Editing a two-helix minibinder against a DUF2384 domain protein

The target is a DUF2384 domain-containing protein from Alcaligenaceae.

Target sequence: MTESQRVSSIKAGLQTIWADAIKNAFEVSSPNMLVLMNLSSSTLERRRKSAQPLDLVASERLDRIASVALMAEGVFEDQEAAARWMSSSNVALGGDAPVMLCETELGARQVRRVLNALEWGGVV
Starting design, a 67-residue minibinder: QKAEKRLKEARYTFKKSLFLAKNAIKAVKKEVDDEEEKEEKLEMIEEFVELAKEIFEEVEEEVEKEQ

Co-folded model of the target and the binder:
Amino acid sequence: MTESQRVSSIKAGLQTIWADAIKNAFEVSSPNMLVLMNLSSSTLERRRKSAQPLDLVASERLDRIASVALMAEGVFEDQEAAARWMSSSNVALGGDAPVMLCETELGARQVRRVLNALEWGGVV
Amino acid sequence: QKAEKRLKEARYTFKKSLFLAKNAIKAVKKEVDDEEEKEEKLEMIEEFVELAKEIFEEVEEEVEKEQ
């Protein structure tokens, strides 16, 4: 088994744990977590019990959230401040929390735009 | 140029792996009550981190050889 195949196998067995990590880090409600995972409650529970991987959509959303969170950590230079910003309703984003906007690529682009504005001007 | 881009992408991928691992460890310690289950999940996360590190280090070595 190649190292790439080993990583893929391990990553697949950990995907529900990655979802739990995101939920914990950004205090995402259970209903909102189902939105991010693009799953019903019963399907997610079934996947958790059998350690089955999440689908491509959920995997992309988890990766997108991690990517935006790292950018925020770079902007705020404080992990806790970045996590609080990611989880808090934001008027500049129409009242949505940045973590939930990462459900779509378009939403994530809006979040990155605000982060860029904060880094460049400090006034957003 | 291509080597610098490949190294930058590999480092970013490793940073994402560490972010996920750090937060997964916190979630497991907070949410899992069964000690055997907790140990198994923490060991899986640690193995993932070690593999991600090995992959990144392989890219570093490849880039060094090209320069």
């Amino acid at each position: 088994m190649t190292e790439s195949q080993r990583v893929s196998s391990i990553k697949a067995g950990l995907q529900t744990i990655w979802a739990d990590a995101i939920k914990n880090a950004f205090e995402v409600s259970s209903p909102n977590m189902l939105v991010l995972m693009n799953l019903s409650s019963s399907t997610l529970e079934r996947r958790r019990k059998s350690a089955q991987p999440l689908d491509l959509v959920a995997s992309e959303r988890l990766d997108r959230i991690a990517s935006v969170a790292l950018m925020a950590e770079g902007v705020f230079e404080d992990q806790e401040a970045a996590a609080r910003w990611m989880s808090s309703s934001n008027v500049a984003l129409g009242g949505d929390a940045p973590v939930m906007l990462c459900e779509t690529e378009l939403g994530a682009r809006q979040v990155r735009r605000v982060l860029n504005a904060l880094e460049w001007g400090g006034v957003v | 140029q291509k080597a610098e881009k490949r190294l930058k992408e590999a480092r970013y991928t490793f940073k994402k792996s560490l972010f996920l691992a750090k937060n997964a460890i916190k979630a497991v310690k907070k949410e899992v009550d069964d000690e055997e289950e907790k140990e198994e999940k923490l060991e899986m996360i640690e193995e993932f981190v070690e593999l991600a590190k090995e992959i990144f280090e392989e890219v570093e070595e490849e880039v060094e050889k090209e320069q």

Every structure and every outcome below is computed; no binding has been measured, so a gain or a loss here is a predicted one.

1. The first candidate carries E47D, a single edit in the binder's helix 2. The modelled interface holds level with the starting design, which remains the reference. Glu47 rests against the target's Ile10, whereas Asp47 makes no steady contact with the target. Both side chains are negatively charged, but aspartate is shorter, which probably explains the lost reach. Since the outcome does not move, that one contact seems to carry little weight.

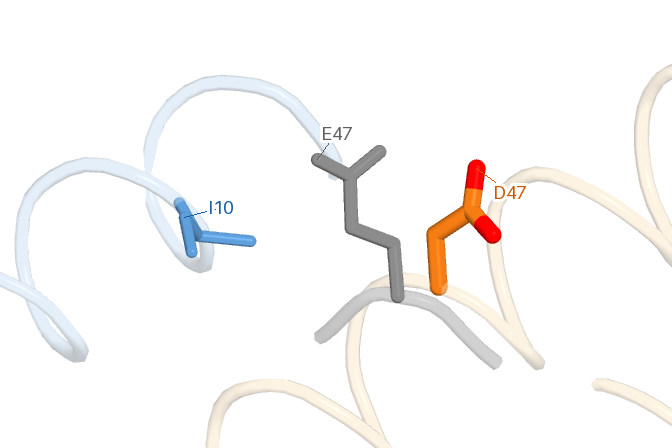
Close-up of E47D near the target's Ile10, with the old side chain in gray, the new one in orange and the target's residues in blue. In every panel, a dashed line is a polar contact in that particular model; the text goes by what most predictions agree on, which may be fewer bonds.

2. Next come K22E in helix 1 and L51E in helix 2, tried together. The modelled interface is essentially unchanged, and the reference stays as it was. Lys22 hydrogen-bonds to the target's Gln79 and lies against it; Glu22 makes only marginal contact there. Leu51 sits against the target's Arg6, Val7 and Ile10, while Glu51 keeps Ile10 and forms a salt bridge with Arg6. A new charge pair may offset the contacts given up, though the pairing of edits leaves that open.

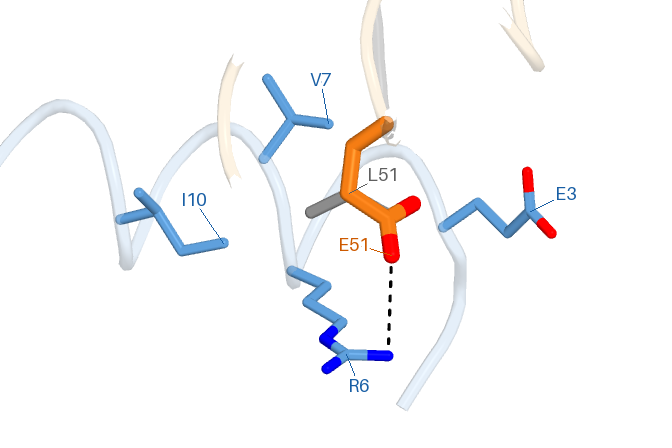
Close-up of L51E beside the target's Glu3, Arg6, Val7 and Ile10.

3. This candidate combines A21G and K22R, neighbors in helix 1. The modelled interface improves, and both edits enter the reference. Position 21 only grazes the target's Trp18, before and after. Position 22 changes more: Arg22 keeps the hydrogen bond and packing that Lys22 has with the target's Gln79, and adds a salt bridge to Glu73. Opposite charges make arginine a natural partner for Glu73, so K22R is the likelier source of the gain, but neither edit is tested alone.

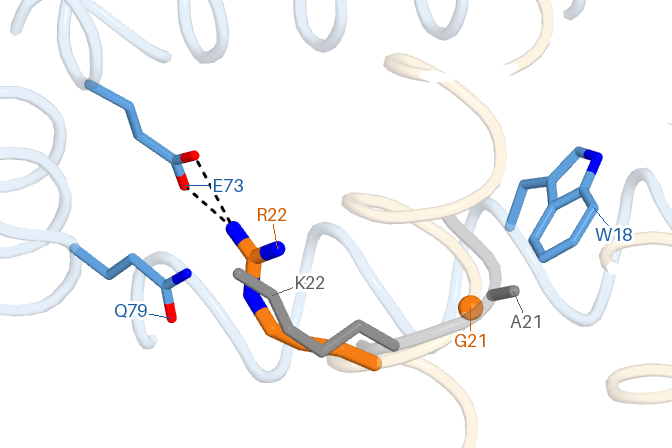
Close-up of K22R and A21G near the target's Trp18, Glu73 and Gln79.

4. F19W swaps one aromatic side chain for a larger one in helix 1. The modelled interface stays about where it was, so Phe19 remains in the reference. Trp19 covers the same target residues as Phe19, namely Ile22, Phe26, Ala66 and Ala69, and adds a hydrogen bond to Glu73. Elsewhere, the binder's Asn23 lets go of the target's Ala21 and Ala25. Those losses may cancel the benefit of the new hydrogen bond.

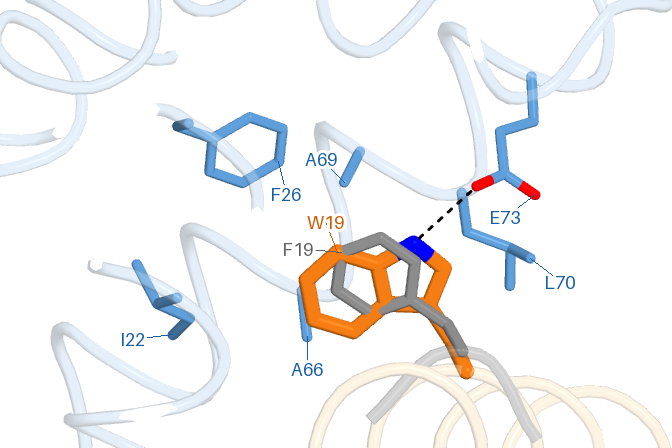
Close-up of F19W among the target's Ile22, Phe26, Ala66, Ala69, Leu70 and Glu73.

5. Here F19W returns, now joined by L20F at the adjacent position in helix 1. The modelled interface improves, and the reference takes on both edits. Trp19 again bonds to the target's Glu73 and also reaches Leu70. Leu20 touches the target's Trp18 and Ala66; Phe20 keeps both and extends to Ile22, Leu62 and Asp63. The larger aromatic ring probably fills this mostly hydrophobic patch better. Because F19W alone leaves the outcome flat, L20F appears to matter, either by itself or through the pairing.

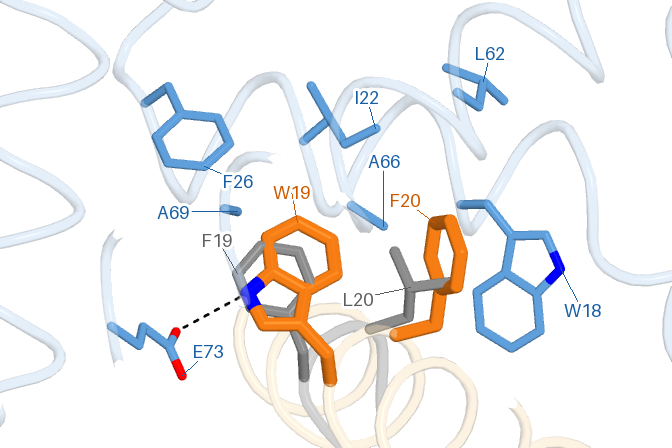
Close-up of F19W and L20F with the target's Trp18, Ile22, Phe26, Leu62, Ala66, Ala69 and Glu73.

6. Two edits go in together: A24K in helix 1 and I45V in helix 2. The modelled interface deteriorates sharply, and the reference is kept. In the reference, Ala24 rests on the target's Trp18, and Ile45 just brushes Leu14 and Ile17. For the edited version the model finds no placement it can trust, so the new contacts cannot be read. A long, charged lysine where a small alanine meets Trp18 is the more drastic change, and I45V the milder one, but the two are not separated.

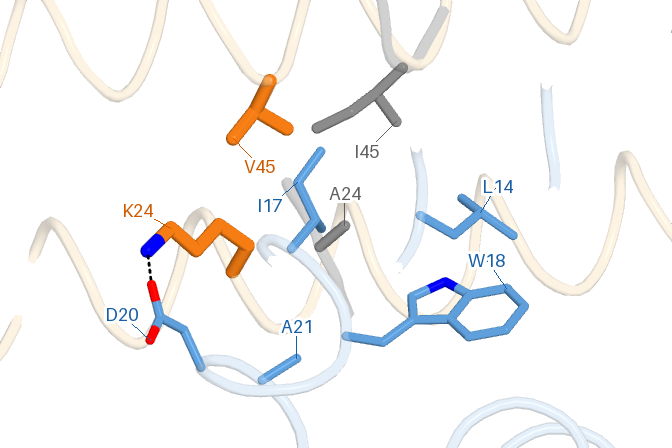
Close-up of A24K and I45V near the target's Leu14, Ile17, Trp18, Asp20 and Ala21.

7. F20D and A27L in helix 1 are combined with L51S in helix 2. The modelled interface deteriorates sharply, so none of the three is carried forward. Phe20 sits among the target's Trp18, Ile22, Leu62, Asp63 and Ala66, Ala27 lies against Asp20, and Leu51 covers Val7. Once more no reliable placement emerges. Asp20 on the binder would bring a negative charge to a largely hydrophobic patch that also holds the target's Asp63, a plausible cause, though the other two edits may share the blame.

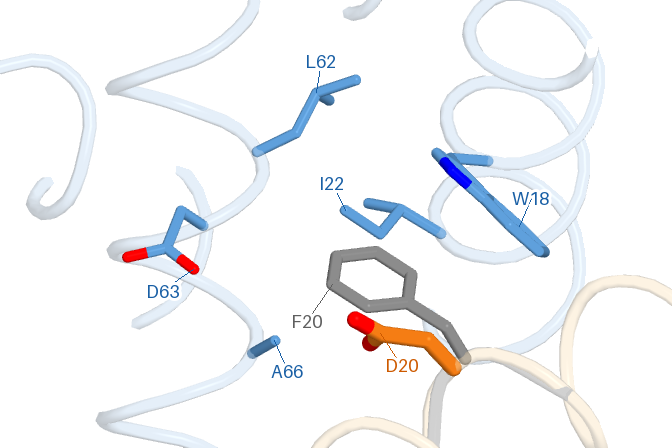
Close-up of F20D, laid onto the earlier design's pose, with the target's Trp18, Ile22, Leu62, Asp63 and Ala66.

8. This candidate holds N23Y and A27V in helix 1 and E47A in helix 2. The modelled interface deteriorates sharply, and the reference does not change. On paper some contacts grow: Tyr23 touches the target's Ala25 as well as Ala21, and Val27 adds Asn24 to Asp20. Against that, Ala47 loses Ile10, and the binder's Arg22 drops its hydrogen bond to Gln79. These modest shifts do not really account for so large a fall, and the edits cannot be told apart.

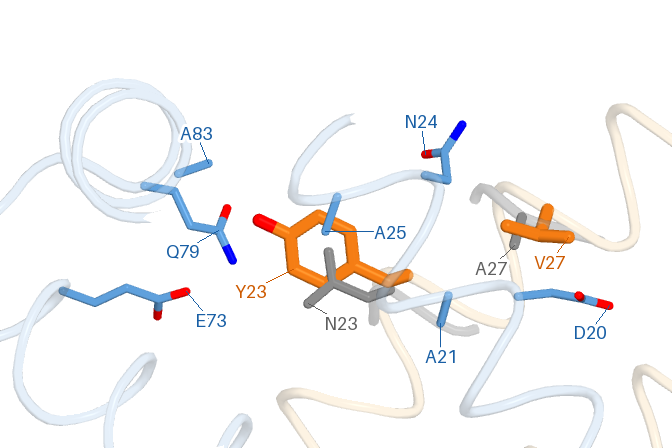
Close-up of N23Y and A27V near the target's Asp20, Ala21, Asn24, Ala25, Glu73, Gln79 and Ala83.

9. R22T in helix 1 is paired with F48I in helix 2. The modelled interface deteriorates, and the reference keeps Arg22 and Phe48. Arg22 has a salt bridge to the target's Glu73 and a hydrogen bond to Gln79; Thr22, short and uncharged, has no steady contact at all. Phe48 packs against Ile10, Lys11, Leu14 and Trp18, and Ile48 retains all but Trp18. Either loss could plausibly explain the decline, and this candidate alone cannot say which.

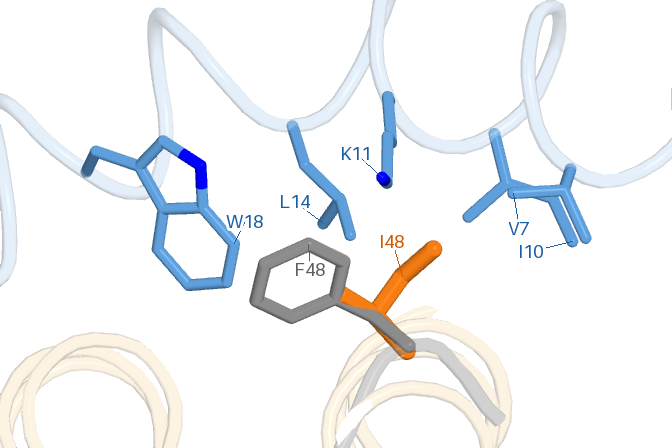
Close-up of F48I among the target's Val7, Ile10, Lys11, Leu14 and Trp18.

10. F48L changes the same helix 2 position on its own. The modelled interface deteriorates, so Phe48 stays in the reference. Leu48 still covers the target's Ile10, Lys11 and Leu14 but, like Ile48 before it, no longer meets Trp18. The binder's Ala24 loses Trp18 too. With a single edit the cause is clearer: a branched aliphatic side chain seems a poorer partner for Trp18 than an aromatic ring.

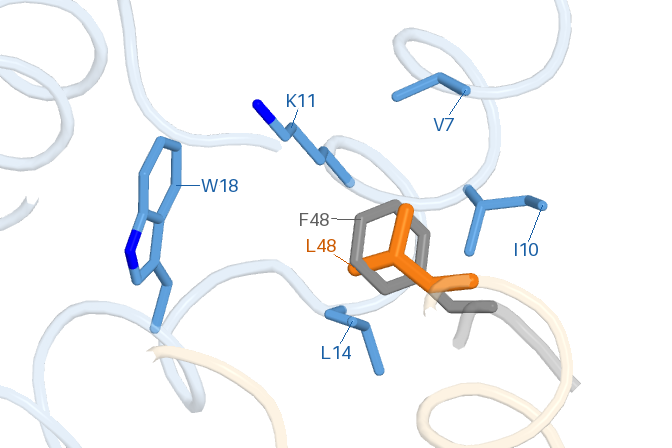
Close-up of F48L among the target's Val7, Ile10, Lys11, Leu14 and Trp18.

11. F48Y also acts alone, exchanging one aromatic residue for another in helix 2. The modelled interface improves, and Tyr48 joins the reference. It keeps every target residue that Phe48 touches, Trp18 included, and adds Val7. The only loss is a contact between the binder's Lys16 and Ser67. Keeping the ring while widening the contact fits the gain, and it agrees with the results for isoleucine and leucine at this position.

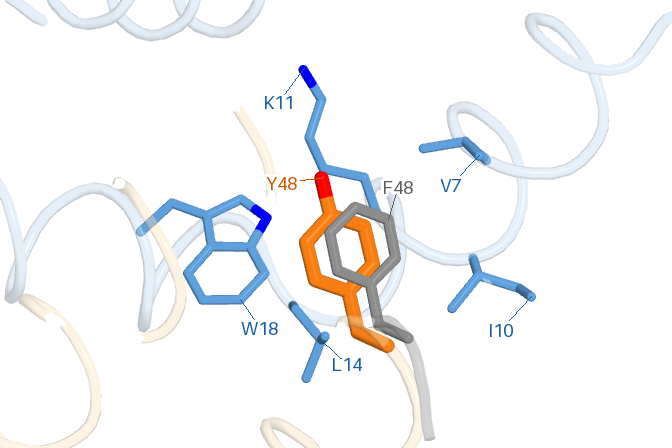
Close-up of F48Y among the target's Val7, Ile10, Lys11, Leu14 and Trp18.

12. R22W in helix 1 is tested with E58T near the far end of helix 2. The modelled interface deteriorates, and neither edit is kept. Arg22 bridges to the target's Glu73 and hydrogen-bonds to Gln79; Trp22 merely skims Gln79. Position 58 has no steady target contact with either residue. Suspicion therefore falls on R22W, since tryptophan has no positive charge to offer Glu73, though E58T is not excluded.

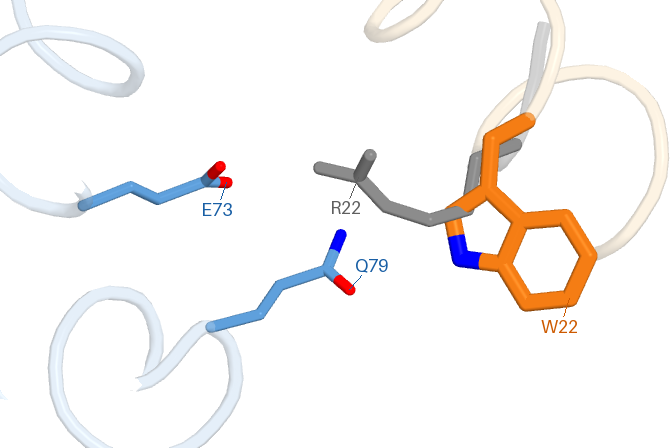
Close-up of R22W near the target's Glu73 and Gln79.

13. Both edits of this candidate, T13I and N23W, lie in helix 1. The modelled interface deteriorates sharply, and the reference is retained. Thr13 has no steady target contact, and Ile13 gains only a faint one with Val7. Trp23 keeps Asn23's contacts with the target's Ala21 and Ala25 and adds Gln79 and Ala83, yet the binder's Phe20 loses Ile22. More contact at position 23 thus comes with a much worse prediction. The bulk of tryptophan may disturb its surroundings, but the contacts do not settle the matter.

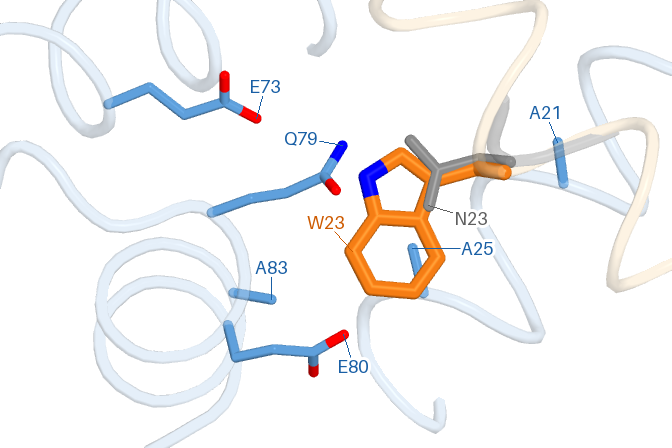
Close-up of N23W near the target's Ala21, Ala25, Glu73, Gln79, Glu80 and Ala83.

14. A24G and A27V in helix 1 are joined by M44L in helix 2. The modelled interface improves, and all three edits move into the reference. Gly24 has only loose contact around the target's Trp18, where Ala24 packs. Val27 holds Asp20 and Asn24 as Ala27 does, and adds Ala21, while the binder's unchanged Val28 now meets Ile17. Leu44 rests on Leu14 just as Met44 does. The slightly larger valine may help, but no edit here is isolated.

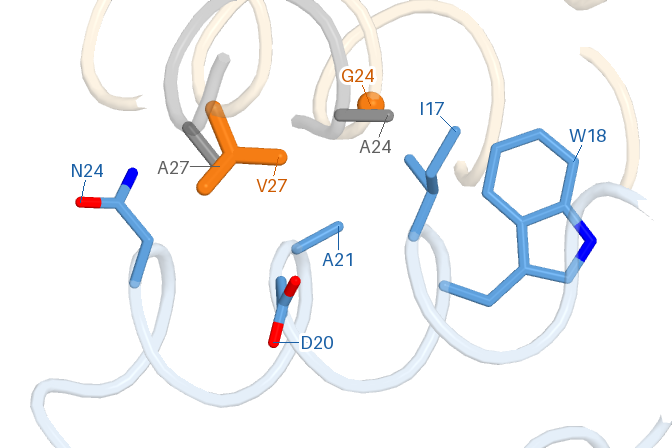
Close-up of A27V and A24G near the target's Ile17, Trp18, Asp20, Ala21 and Asn24.

15. V27N and V28Y, side by side in helix 1, are combined with E54Q in helix 2. The modelled interface deteriorates sharply, and the reference keeps all three original residues. Asn27 loses the target's Asn24 while holding Asp20 and Ala21; Tyr28 stays on Ile17; Gln54 barely meets Glu3. Farther off, Tyr12's hydrogen bond to the backbone of Ser67 and Lys30's to Asn24 both vanish. The helix 1 edits may unsettle that side of the interface, but which one matters is unresolved.

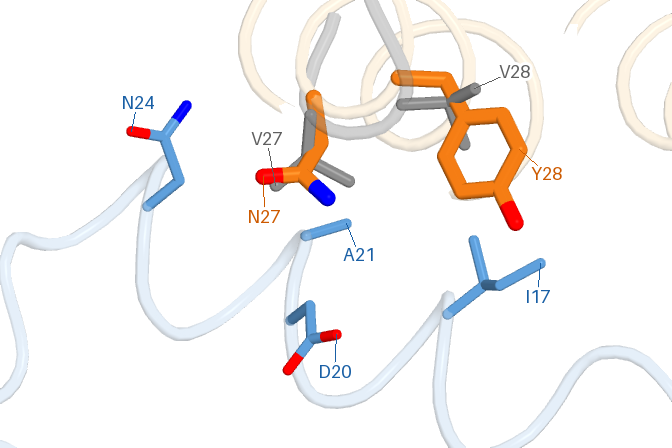
Close-up of V27N and V28Y near the target's Ile17, Asp20, Ala21 and Asn24.

16. A52M is a lone edit in helix 2. The modelled interface improves, and Met52 enters the reference. Ala52 has no steady contact with the target, whereas Met52 packs against Val7. The binder's Lys16 also regains its contact with Ser67. A longer hydrophobic side chain probably reaches a hydrophobic neighbor that alanine is too short to touch, and with no other edit present, the gain belongs to this one.

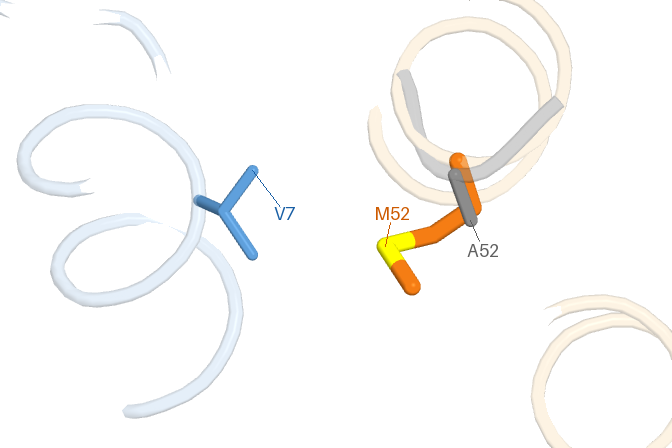
Close-up of A52M beside the target's Val7.

17. K16I in helix 1 is tried alongside E54K and I55L in helix 2. The modelled interface shows no real change, and the reference stands. Lys16 has a salt bridge with the target's Asp63 and touches Ser67 and Leu70; Ile16 keeps only Leu70. Lys54 removes a like charge near the target's Glu3, and Leu55 swaps a contact with Glu3 for a faint one with Val7. Relief at position 54 may balance the lost salt bridge, but the mixture hides each share.

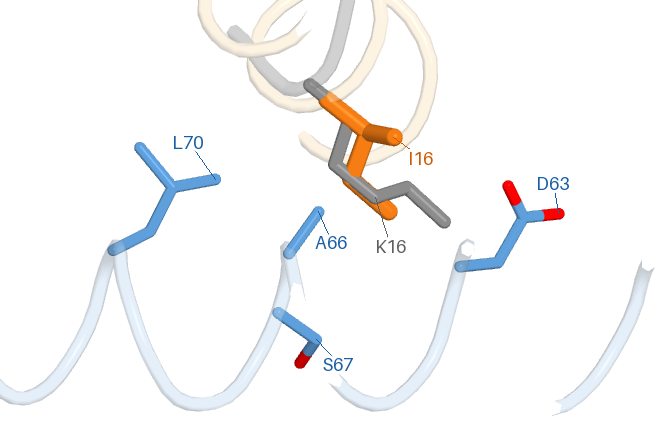
Close-up of K16I near the target's Asp63, Ala66, Ser67 and Leu70.

The best design overall is candidate 16, which combines F19W, L20F, A21G, K22R, A24G, A27V, M44L, F48Y and A52M. Its modelled interface is far better than that of the starting design.

Best design: QKAEKRLKEARYTFKKSLWFGRNGIKVVKKEVDDEEEKEEKLELIEEYVELMKEIFEEVEEEVEKEQ

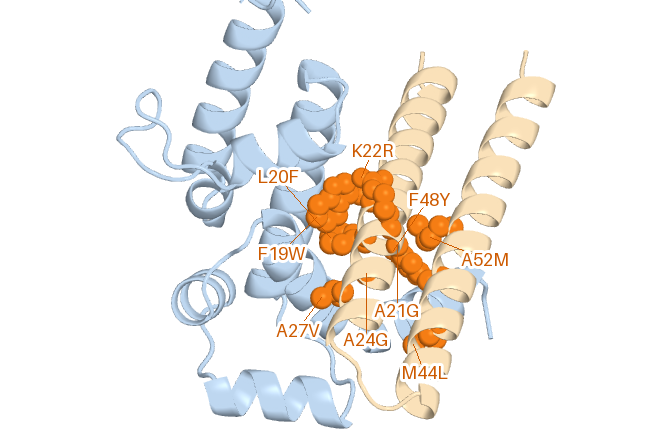
The whole complex, with the target in pale blue, the binder in pale orange and the side chains that differ from the starting design as orange spheres.

What this target wants from a binder, as far as the predictions go, is a hydrophobic, partly aromatic face with a few well-placed charges. The clearest lesson is at position 48, which faces the target's Ile10, Leu14 and Trp18: an aromatic residue is favored, tyrosine over phenylalanine, and leucine alone is worse. Position 52 favors methionine, which reaches Val7.

In helix 1, the predictions favor Trp19 and Phe20 together against the patch around Ile22, Leu62 and Ala66; tryptophan alone brings no gain. Position 22 appears to want arginine, facing Glu73 and Gln79, although every edit there came with another. Position 27 does well with valine in one combination and fails with it in another, so its neighbors matter.

The predictions advise against aspartate at position 20, lysine at 24 and large aromatic residues at 23, each with the caution that other edits were present. Added contact is not enough in itself, as position 23 shows. Some sites look tolerant: shortening Glu47 to aspartate changes nothing, and losing Lys16's salt bridge to Asp63 costs nothing visible when positions 54 and 55 change too. Whether removing the binder's negative charges near Glu3 would help remains open.